Researcher: The target is a putative quinol monooxygenase from Marinobacter, possibly just one domain of it, and the binder is a 75-residue minibinder.

Target sequence: MSRNTLFVFAKISPKAAHLEDARAALLAMLPATHAEPGCLQFELHSSPDDGCLYLYEEWVDRQALDDHHRQPHTKAVVAQFEQWLAVPTEVTLLHRVRDATH

Starting binder: MLEIELSEDINSEEEAKRIAKELKEILQEKYGEKFHVALMKVNDGEYGESYWVNLWPADDEGGDMIYVELRLPRR

Folding the sequences together gives this model.
């Protein structure tokens, strides 16, 4: 039995002057990301007052996440972030806690 | 087409963070006109924490990628 479904929580911390740039770039990549074969969820969120952007993601397995990081649309955003972020993106990989699989 | 991954265990988080920042700065200064350089923190419950410094061609044609992983001690 494979239990390789992978959840990802990513925190993106733009410099204040670049929050809108980062938001727009992340919004623009949603259609291509949703079209990736292994993408089960990829949603952009914000918190009202912290100036950060958050991605909540679910991938069929670790390979699918790795493939996502190799996509041109992902690489383009990461390259832009080099100038826009105050601190490195922090990515937390998670697995669902299950007490029954039926 | 070609991917190269280099991974090292680093004795402390502070040292790994310092090495990652210095490596990114050196690579950006020396190669930043032809390559993109990025730094990311990864927290993986199964494999632990790490800093990643990635380098790829700016032309985005699926060229060579270099990944440097600096692995942190398990807590």
């Amino acid at each position: 039995m494979s239990r390789n479904t992978l959840f990802v929580f990513a925190k993106i911390s733009p410099k204040a002057a670049h929050l809108e740039d980062a938001r727009a770039a992340l919004l623009a990549m949603l259609p291509a990301t949703h079209a990736e074969p292994g993408c089960l969820q990829f949603e952009l969120h914000s918190s009202p007052d912290d100036g950060c952007l958050y991605l909540y993601e679910e991938w069929v397995d670790r390979q699918a996440l790795d493939d996502h990081h190799r996509q041109p649309h992902t690489k383009a955003v990461v390259a832009q972030f080099e100038q826009w972020l105050a601190v490195p993106t922090e990515v937390t990989l998670l697995h669902r806690v299950r007490d029954a699989t039926h | 087409m070609l991917e190269i991954e280099l991974s090292e265990d680093i004795n402390s988080e502070e040292e790994a963070k310092r090495i990652a920042k210095e490596l990114k700065e050196i690579l950006q200064e020396k190669y930043g006109e032809k390559f993109h350089v990025a730094l990311m923190k990864v927290n993986d419950g199964e494999y632990g924490e790490s800093y990643w410094v990635n380098l790829w061609p700016a032309d985005d044609e699926g060229g060579d990628m270099i990944y440097v992983e600096l692995r942190l001690p398990r807590r």

What does the site look like?

Modeller: It combines a helical surface, running from target Arg62 to Glu82, with a loop and strand from Pro88 to Leu93. The binder's second strand pairs with that strand through backbone hydrogen bonds. Every structure and change in binding here is computed, not measured.

Researcher: The first step is Glu3→Asn, in the binder's first strand, where the glutamate forms a salt bridge with target Arg70. Before I order it, does it hurt binding?

Modeller: No, it's predicted to be essentially neutral, so the starting design stays. Asn3 makes no lasting contact, which suggests the salt bridge contributes little.

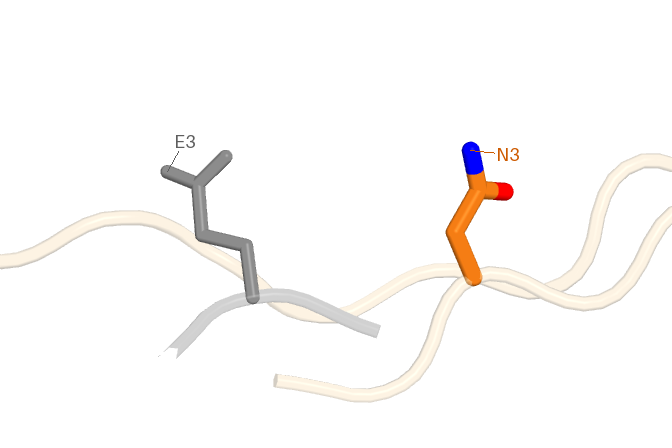
Glu3→Asn, with the old binder overlaid on the new pose, the old side chain gray and the new orange; target residues, blue in close-ups, are too distant to appear. Here and below, any dashes link polar atoms that lie close in one sampled model; a bond that most other predictions lack is treated as absent in the text.

Researcher: Binder Asn54, in the third strand, has no stable target contact. True or false: Asn54→Phe binds less well than the best design so far.

Modeller: False; it's predicted to bind better, and the mutation is kept. Phe54 rests against target His69, and the ring probably covers surface the small amide leaves open. Nearby, binder Val42 gains contact with target Leu93, though binder Asn43 loses hydrogen bonds to target Glu90 and Thr92.

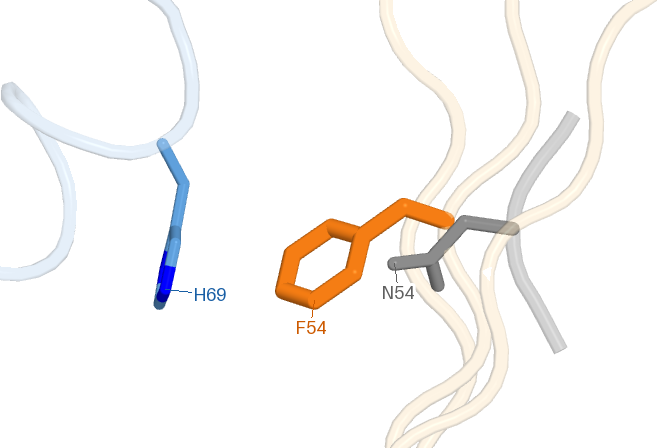
Asn54→Phe, with target His69.

Researcher: Binder Met40, in the second strand, lies against target Val91. Evaluate Met40→Arg: better binder, worse, or equivalent?

Modeller: A far worse binder in the prediction, so methionine stays. Arg40 hydrogen-bonds to target His69 but gives up Val91. One hydrogen bond likely cannot repay the cost of putting a charge in a largely nonpolar spot.

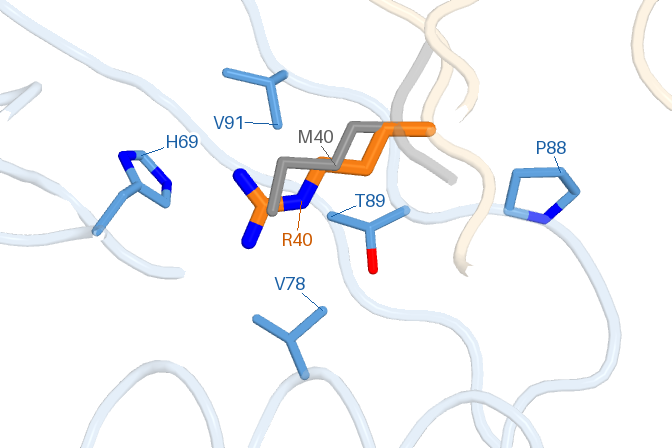
Met40→Arg, with target His69, Val78, Pro88, Thr89 and Val91.

Researcher: In the third strand, binder Trp56 touches target Lys75, Val78 and Ala79. Is binding diminished with Trp56→Phe?

Modeller: No, predicted binding is undiminished, but without a gain tryptophan stays. Phe56 still reaches target Lys75 and Ala79, while binder Ala38 picks up target Val78. A smaller aromatic ring seems sufficient.

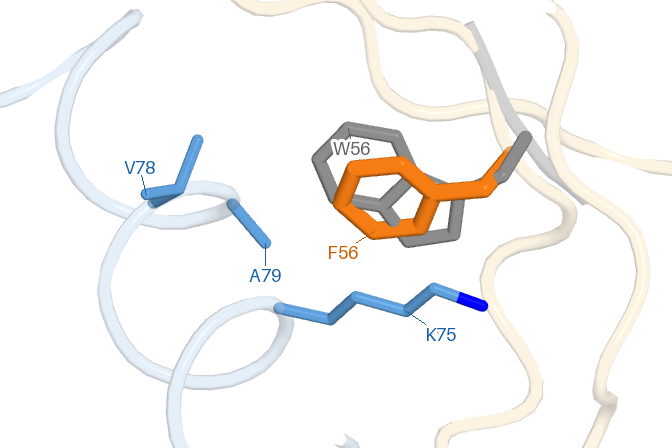
Trp56→Phe, with target Lys75, Val78 and Ala79.

Researcher: Binder Lys17, in the helix, leans on target Pro88. Say what Lys17→Glu does to the interaction.

Modeller: Nothing notable; the modelled interaction holds, and lysine remains. Glu17 only grazes the proline, so neither that contact nor the positive charge appears important.

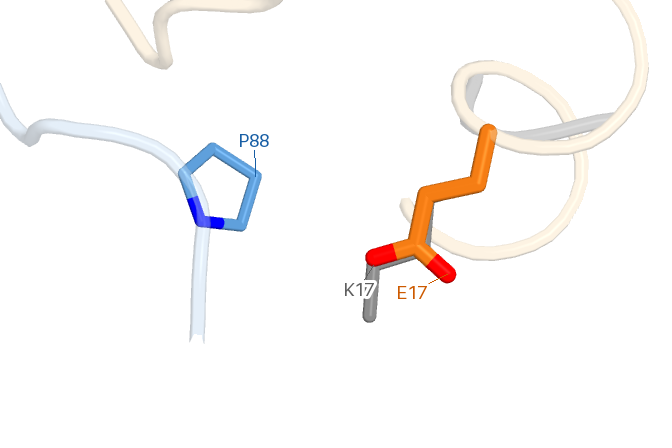
Lys17→Glu, with target Pro88.

Researcher: Binder Lys41, in the second strand, pairs its backbone with target Thr89 and Val91. How does Lys41→Glu look for binding?

Modeller: Poor; predicted binding deteriorates, and the mutation is dropped. Glu41 keeps the backbone bonds and touches target Pro88. However, it brings a negative charge near target Glu90, so repulsion is a plausible cause.

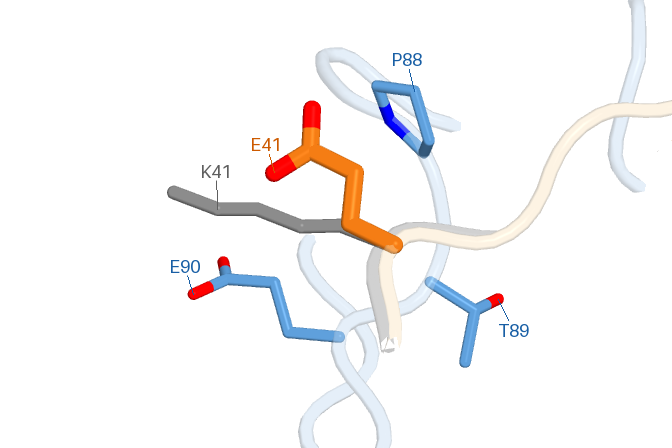
Lys41→Glu, with target Pro88, Thr89 and Glu90.

Researcher: Asp60, in a binder loop, forms a salt bridge with target Lys75. Before Asp60→Pro goes on the order sheet, does it hurt binding?

Modeller: No, the computed effect is essentially neutral, and aspartate stays. Pro60 has no persistent target contact. The lost bridge may be worth little because water competes for both charges.

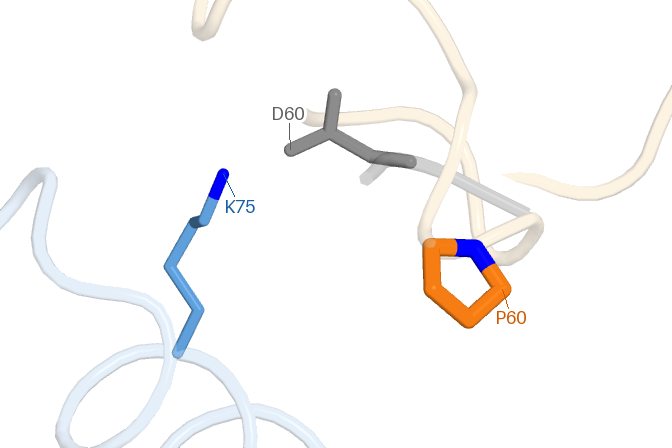
Asp60→Pro, with target Lys75.

Researcher: Back to binder Met40, which sits on target Val91. True or false: Met40→Trp no longer binds as well as the best design so far.

Modeller: False; it's expected to bind about as well, and methionine is retained. Trp40 keeps target Val91 and adds His69 and Thr89, while binder Trp52 loses target Leu65. Since a bulky ring fits, arginine's problem was probably charge rather than size.

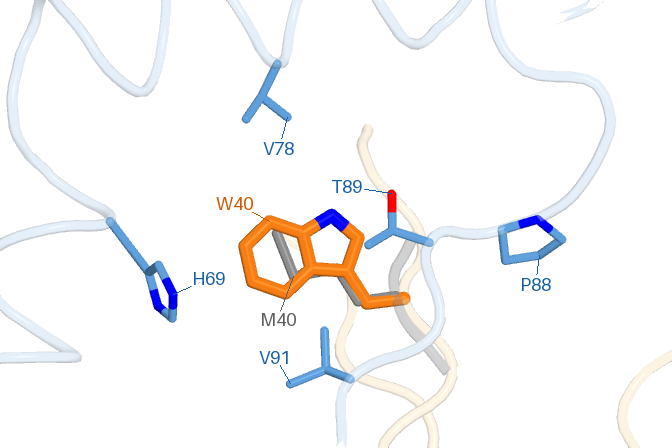
Met40→Trp, with target His69, Val78, Pro88, Thr89 and Val91.

Researcher: Gly63, in the binder's loop, just brushes target Lys75. Is Gly63→Thr better, worse, or equivalent?

Modeller: A better binder by prediction, and it joins Phe54 in the best design so far. Thr63 settles against target Arg70. The backbone of binder Gly62 also gains a hydrogen bond to target Lys75, and binder Tyr67 gains one to target Arg62. Threonine may both add contact surface and steady a flexible loop.

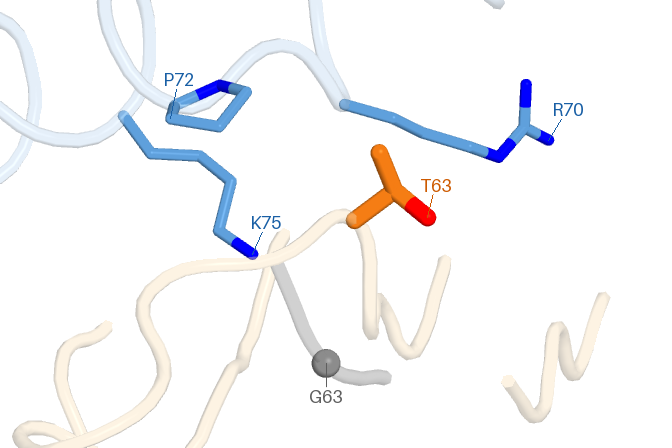
Gly63→Thr, with the old binder overlaid on the new pose, beside target Arg70, Pro72 and Lys75.

Researcher: Binder Asn43, in the second strand, makes backbone hydrogen bonds with target Val91 and Leu93. Does Asn43→His diminish binding?

Modeller: No, it is undiminished in the model, and asparagine stays. His43 keeps those bonds and adds contact with target Thr92. The backbone seems to do the main work here.

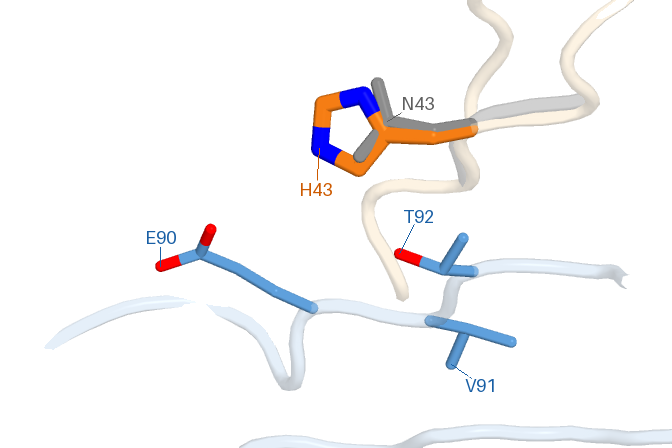
Asn43→His, with target Glu90, Val91 and Thr92.

Researcher: Ile26, in the binder's helix, makes no regular contact with the target. What does Ile26→Glu do to the interaction?

Modeller: Nothing notable is predicted, and isoleucine remains. Glu26 doesn't engage the target either, which probably explains the indifference to such different chemistry.

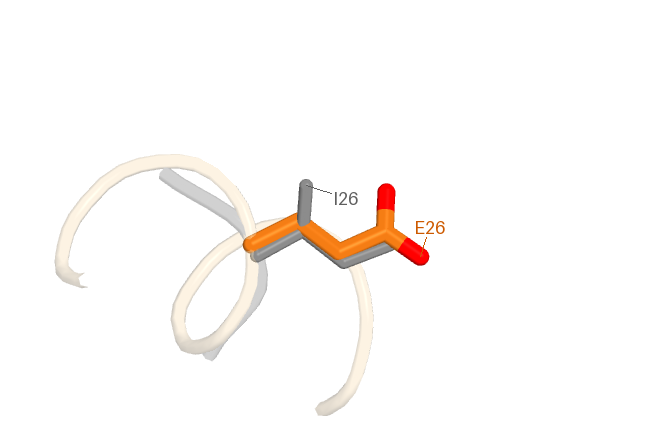
Ile26→Glu, with no target residue near enough to show.

Researcher: Binder Ser50, in the third strand, also lacks a steady partner on the target. How does Ser50→Ile look?

Modeller: Unremarkable, with predicted binding about unchanged, so serine stays. Ile50 finds no partner either. Added hydrophobic surface presumably offers little when it has nothing on the target to cover.

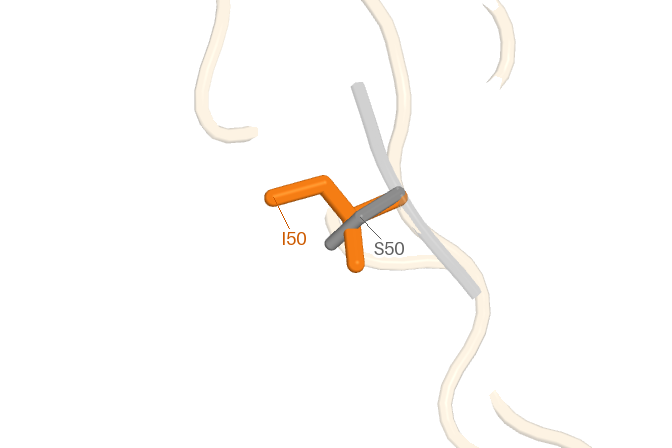
Ser50→Ile, with no target residue near enough to show.

Researcher: Binder Ala38, in the second strand, only skims target Val78. Before I order Ala38→Gly, does it hurt binding?

Modeller: Yes, predicted binding suffers greatly, so alanine stays. Gly38 just grazes target Glu82, the pose shifts, and binder Trp52 loses target Arg62 and Leu65. Alanine's own slight contact doesn't explain so large a loss. Glycine is flexible and a poor strand former, so it may unsettle the strand that positions the binder.

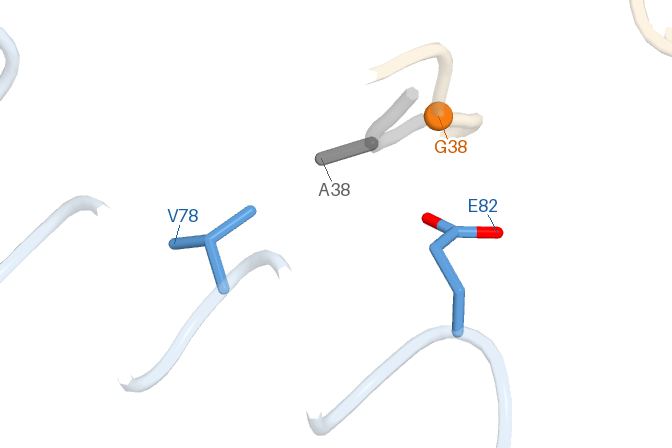
Ala38→Gly, with target Val78 and Glu82.

Researcher: Binder Trp52, in the third strand, nestles among target Arg62, Leu65, His69 and Leu93. True or false: Trp52→Asp binds less well than the best design so far.

Modeller: True, it's predicted to bind far less well, and the mutation is discarded. Asp52 holds none of those contacts, and binder Val42 and Phe54 lose target Leu93 and His69, respectively. The large ring apparently bridges the target's helix and strand, which a short, charged side chain cannot do.

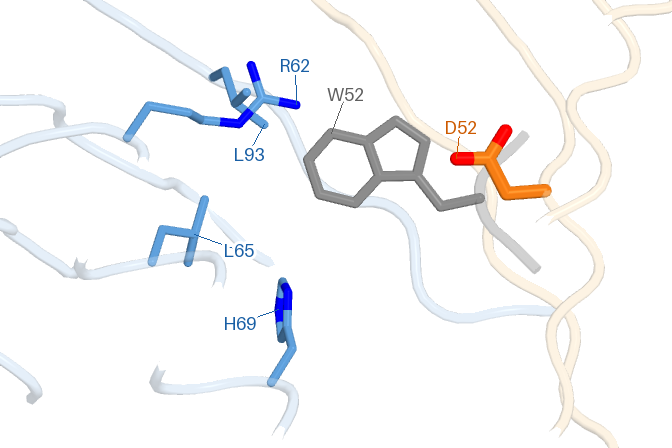
Trp52→Asp, with target Arg62, Leu65, His69 and Leu93.

Researcher: In the loop, binder Gly62 hydrogen-bonds through its backbone to target Lys75. Evaluate Gly62→Glu: better, worse, or equivalent?

Modeller: Worse, according to the prediction, so glycine stays. Glu62 keeps that bond, but binder Thr63 leaves target Arg70, and binder Tyr67 loses its bond to target Arg62. The loop may need a backbone shape that glycine adopts more easily.

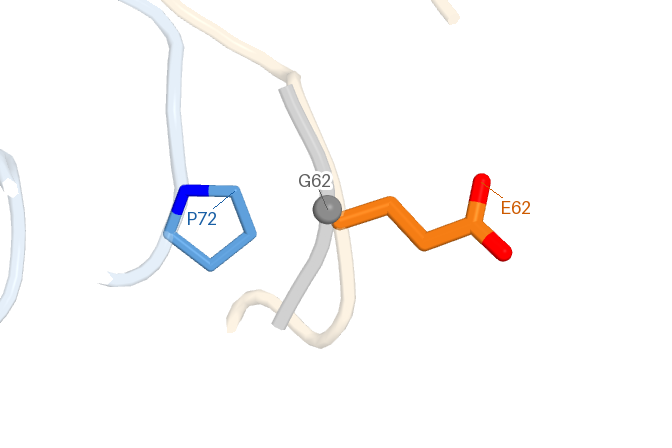
Gly62→Glu, with target Pro72.

Researcher: Binder Val42, in the second strand, presses against target Val91 and Leu93. Is binding diminished in the Val42→Thr variant?

Modeller: Yes, sharply diminished in the model, so valine stays. Thr42 hardly reaches target Val91, and binder Trp52 loses target Arg62, Leu65 and His69. Threonine has nearly valine's shape, so the likely cause is a hydroxyl replacing a methyl within a hydrophobic cluster.

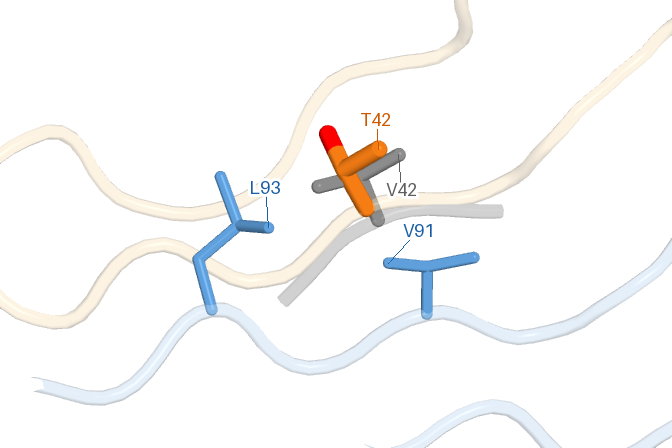
Val42→Thr, with target Val91 and Leu93.

Researcher: Binder Tyr67, in the fourth strand, hydrogen-bonds to target Arg62. Say what Tyr67→Trp does to the interaction.

Modeller: The computed interaction holds at about the same level, and tyrosine remains. Trp67 lies instead against target Asp66, His69 and Arg70, perhaps making up in surface contact what it loses in hydrogen bonding.

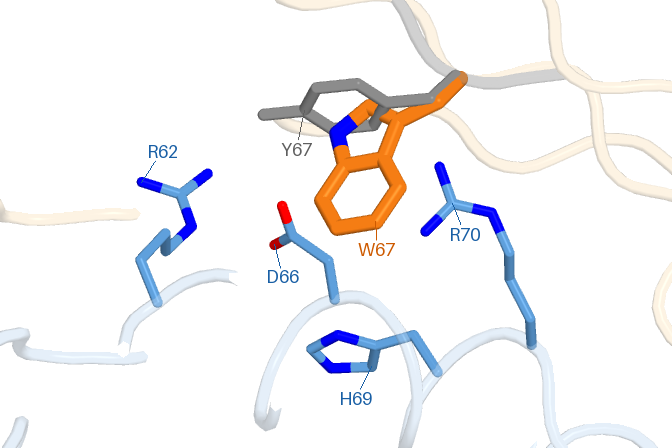
Tyr67→Trp, with target Arg62, Asp66, His69 and Arg70.

Researcher: Binder Asp44, in the second strand, touches target Leu93. How does the step Asp44→Glu look for binding?

Modeller: Unremarkable; expected binding is much the same, and aspartate stays. Glu44 keeps both the charge and the contact, so the extra length seems immaterial.

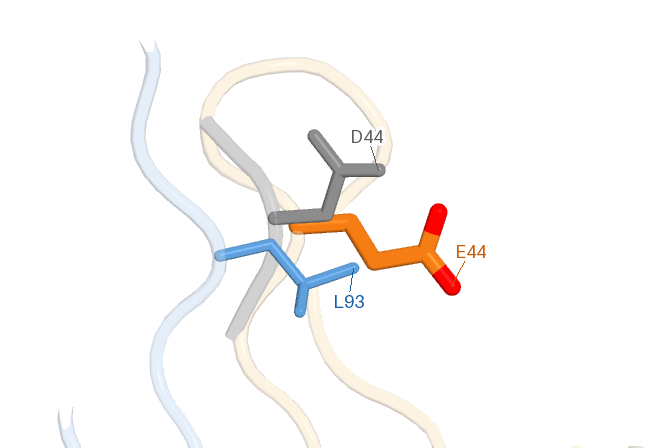
Asp44→Glu, with target Leu93.

Researcher: Which design is best overall?

Modeller: The one carrying Asn54→Phe/Gly63→Thr. It is predicted to bind far better than the start, and its interface is modelled with confidence.

Final binder: MLEIELSEDINSEEEAKRIAKELKEILQEKYGEKFHVALMKVNDGEYGESYWVFLWPADDEGTDMIYVELRLPRR

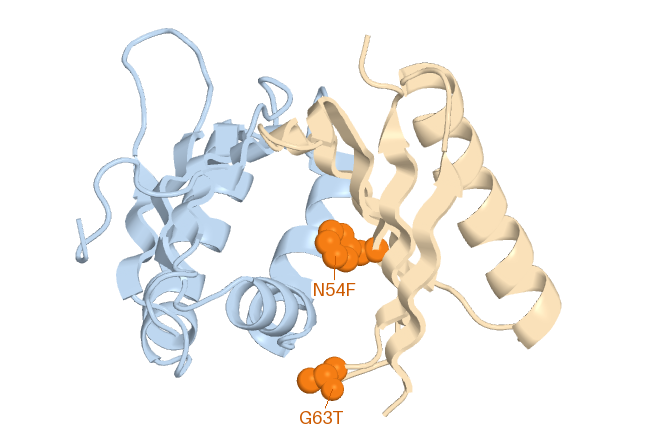
The final complex, with the target pale blue, the binder pale orange and the side chains of Asn54→Phe/Gly63→Thr as orange spheres.

Researcher: So what does this target want from a binder?

Modeller: The predictions favor a paired strand with a hydrophobic cluster beside it. Binder positions 41 and 43 supply backbone bonds to target Thr89, Val91 and Leu93. The cluster is best served by a nonpolar residue at binder position 40, either methionine or tryptophan, with valine at 42 against target Val91 and Leu93, tryptophan at 52 spanning helix and strand, and phenylalanine at 54 on target His69.

Along the target's helical surface, they accept either tryptophan or phenylalanine at binder position 56, and favor a loop with glycine at 62 and threonine at 63, reaching target Lys75 and Arg70. The salt bridges from binder positions 3 and 60 each appear dispensable.

They disfavor charged or polar residues in the cluster, as with binder Arg40, Asp52 or even Thr42. They also argue against glycine at binder position 38, glutamate at 62, and a negative charge at 41, next to target Glu90.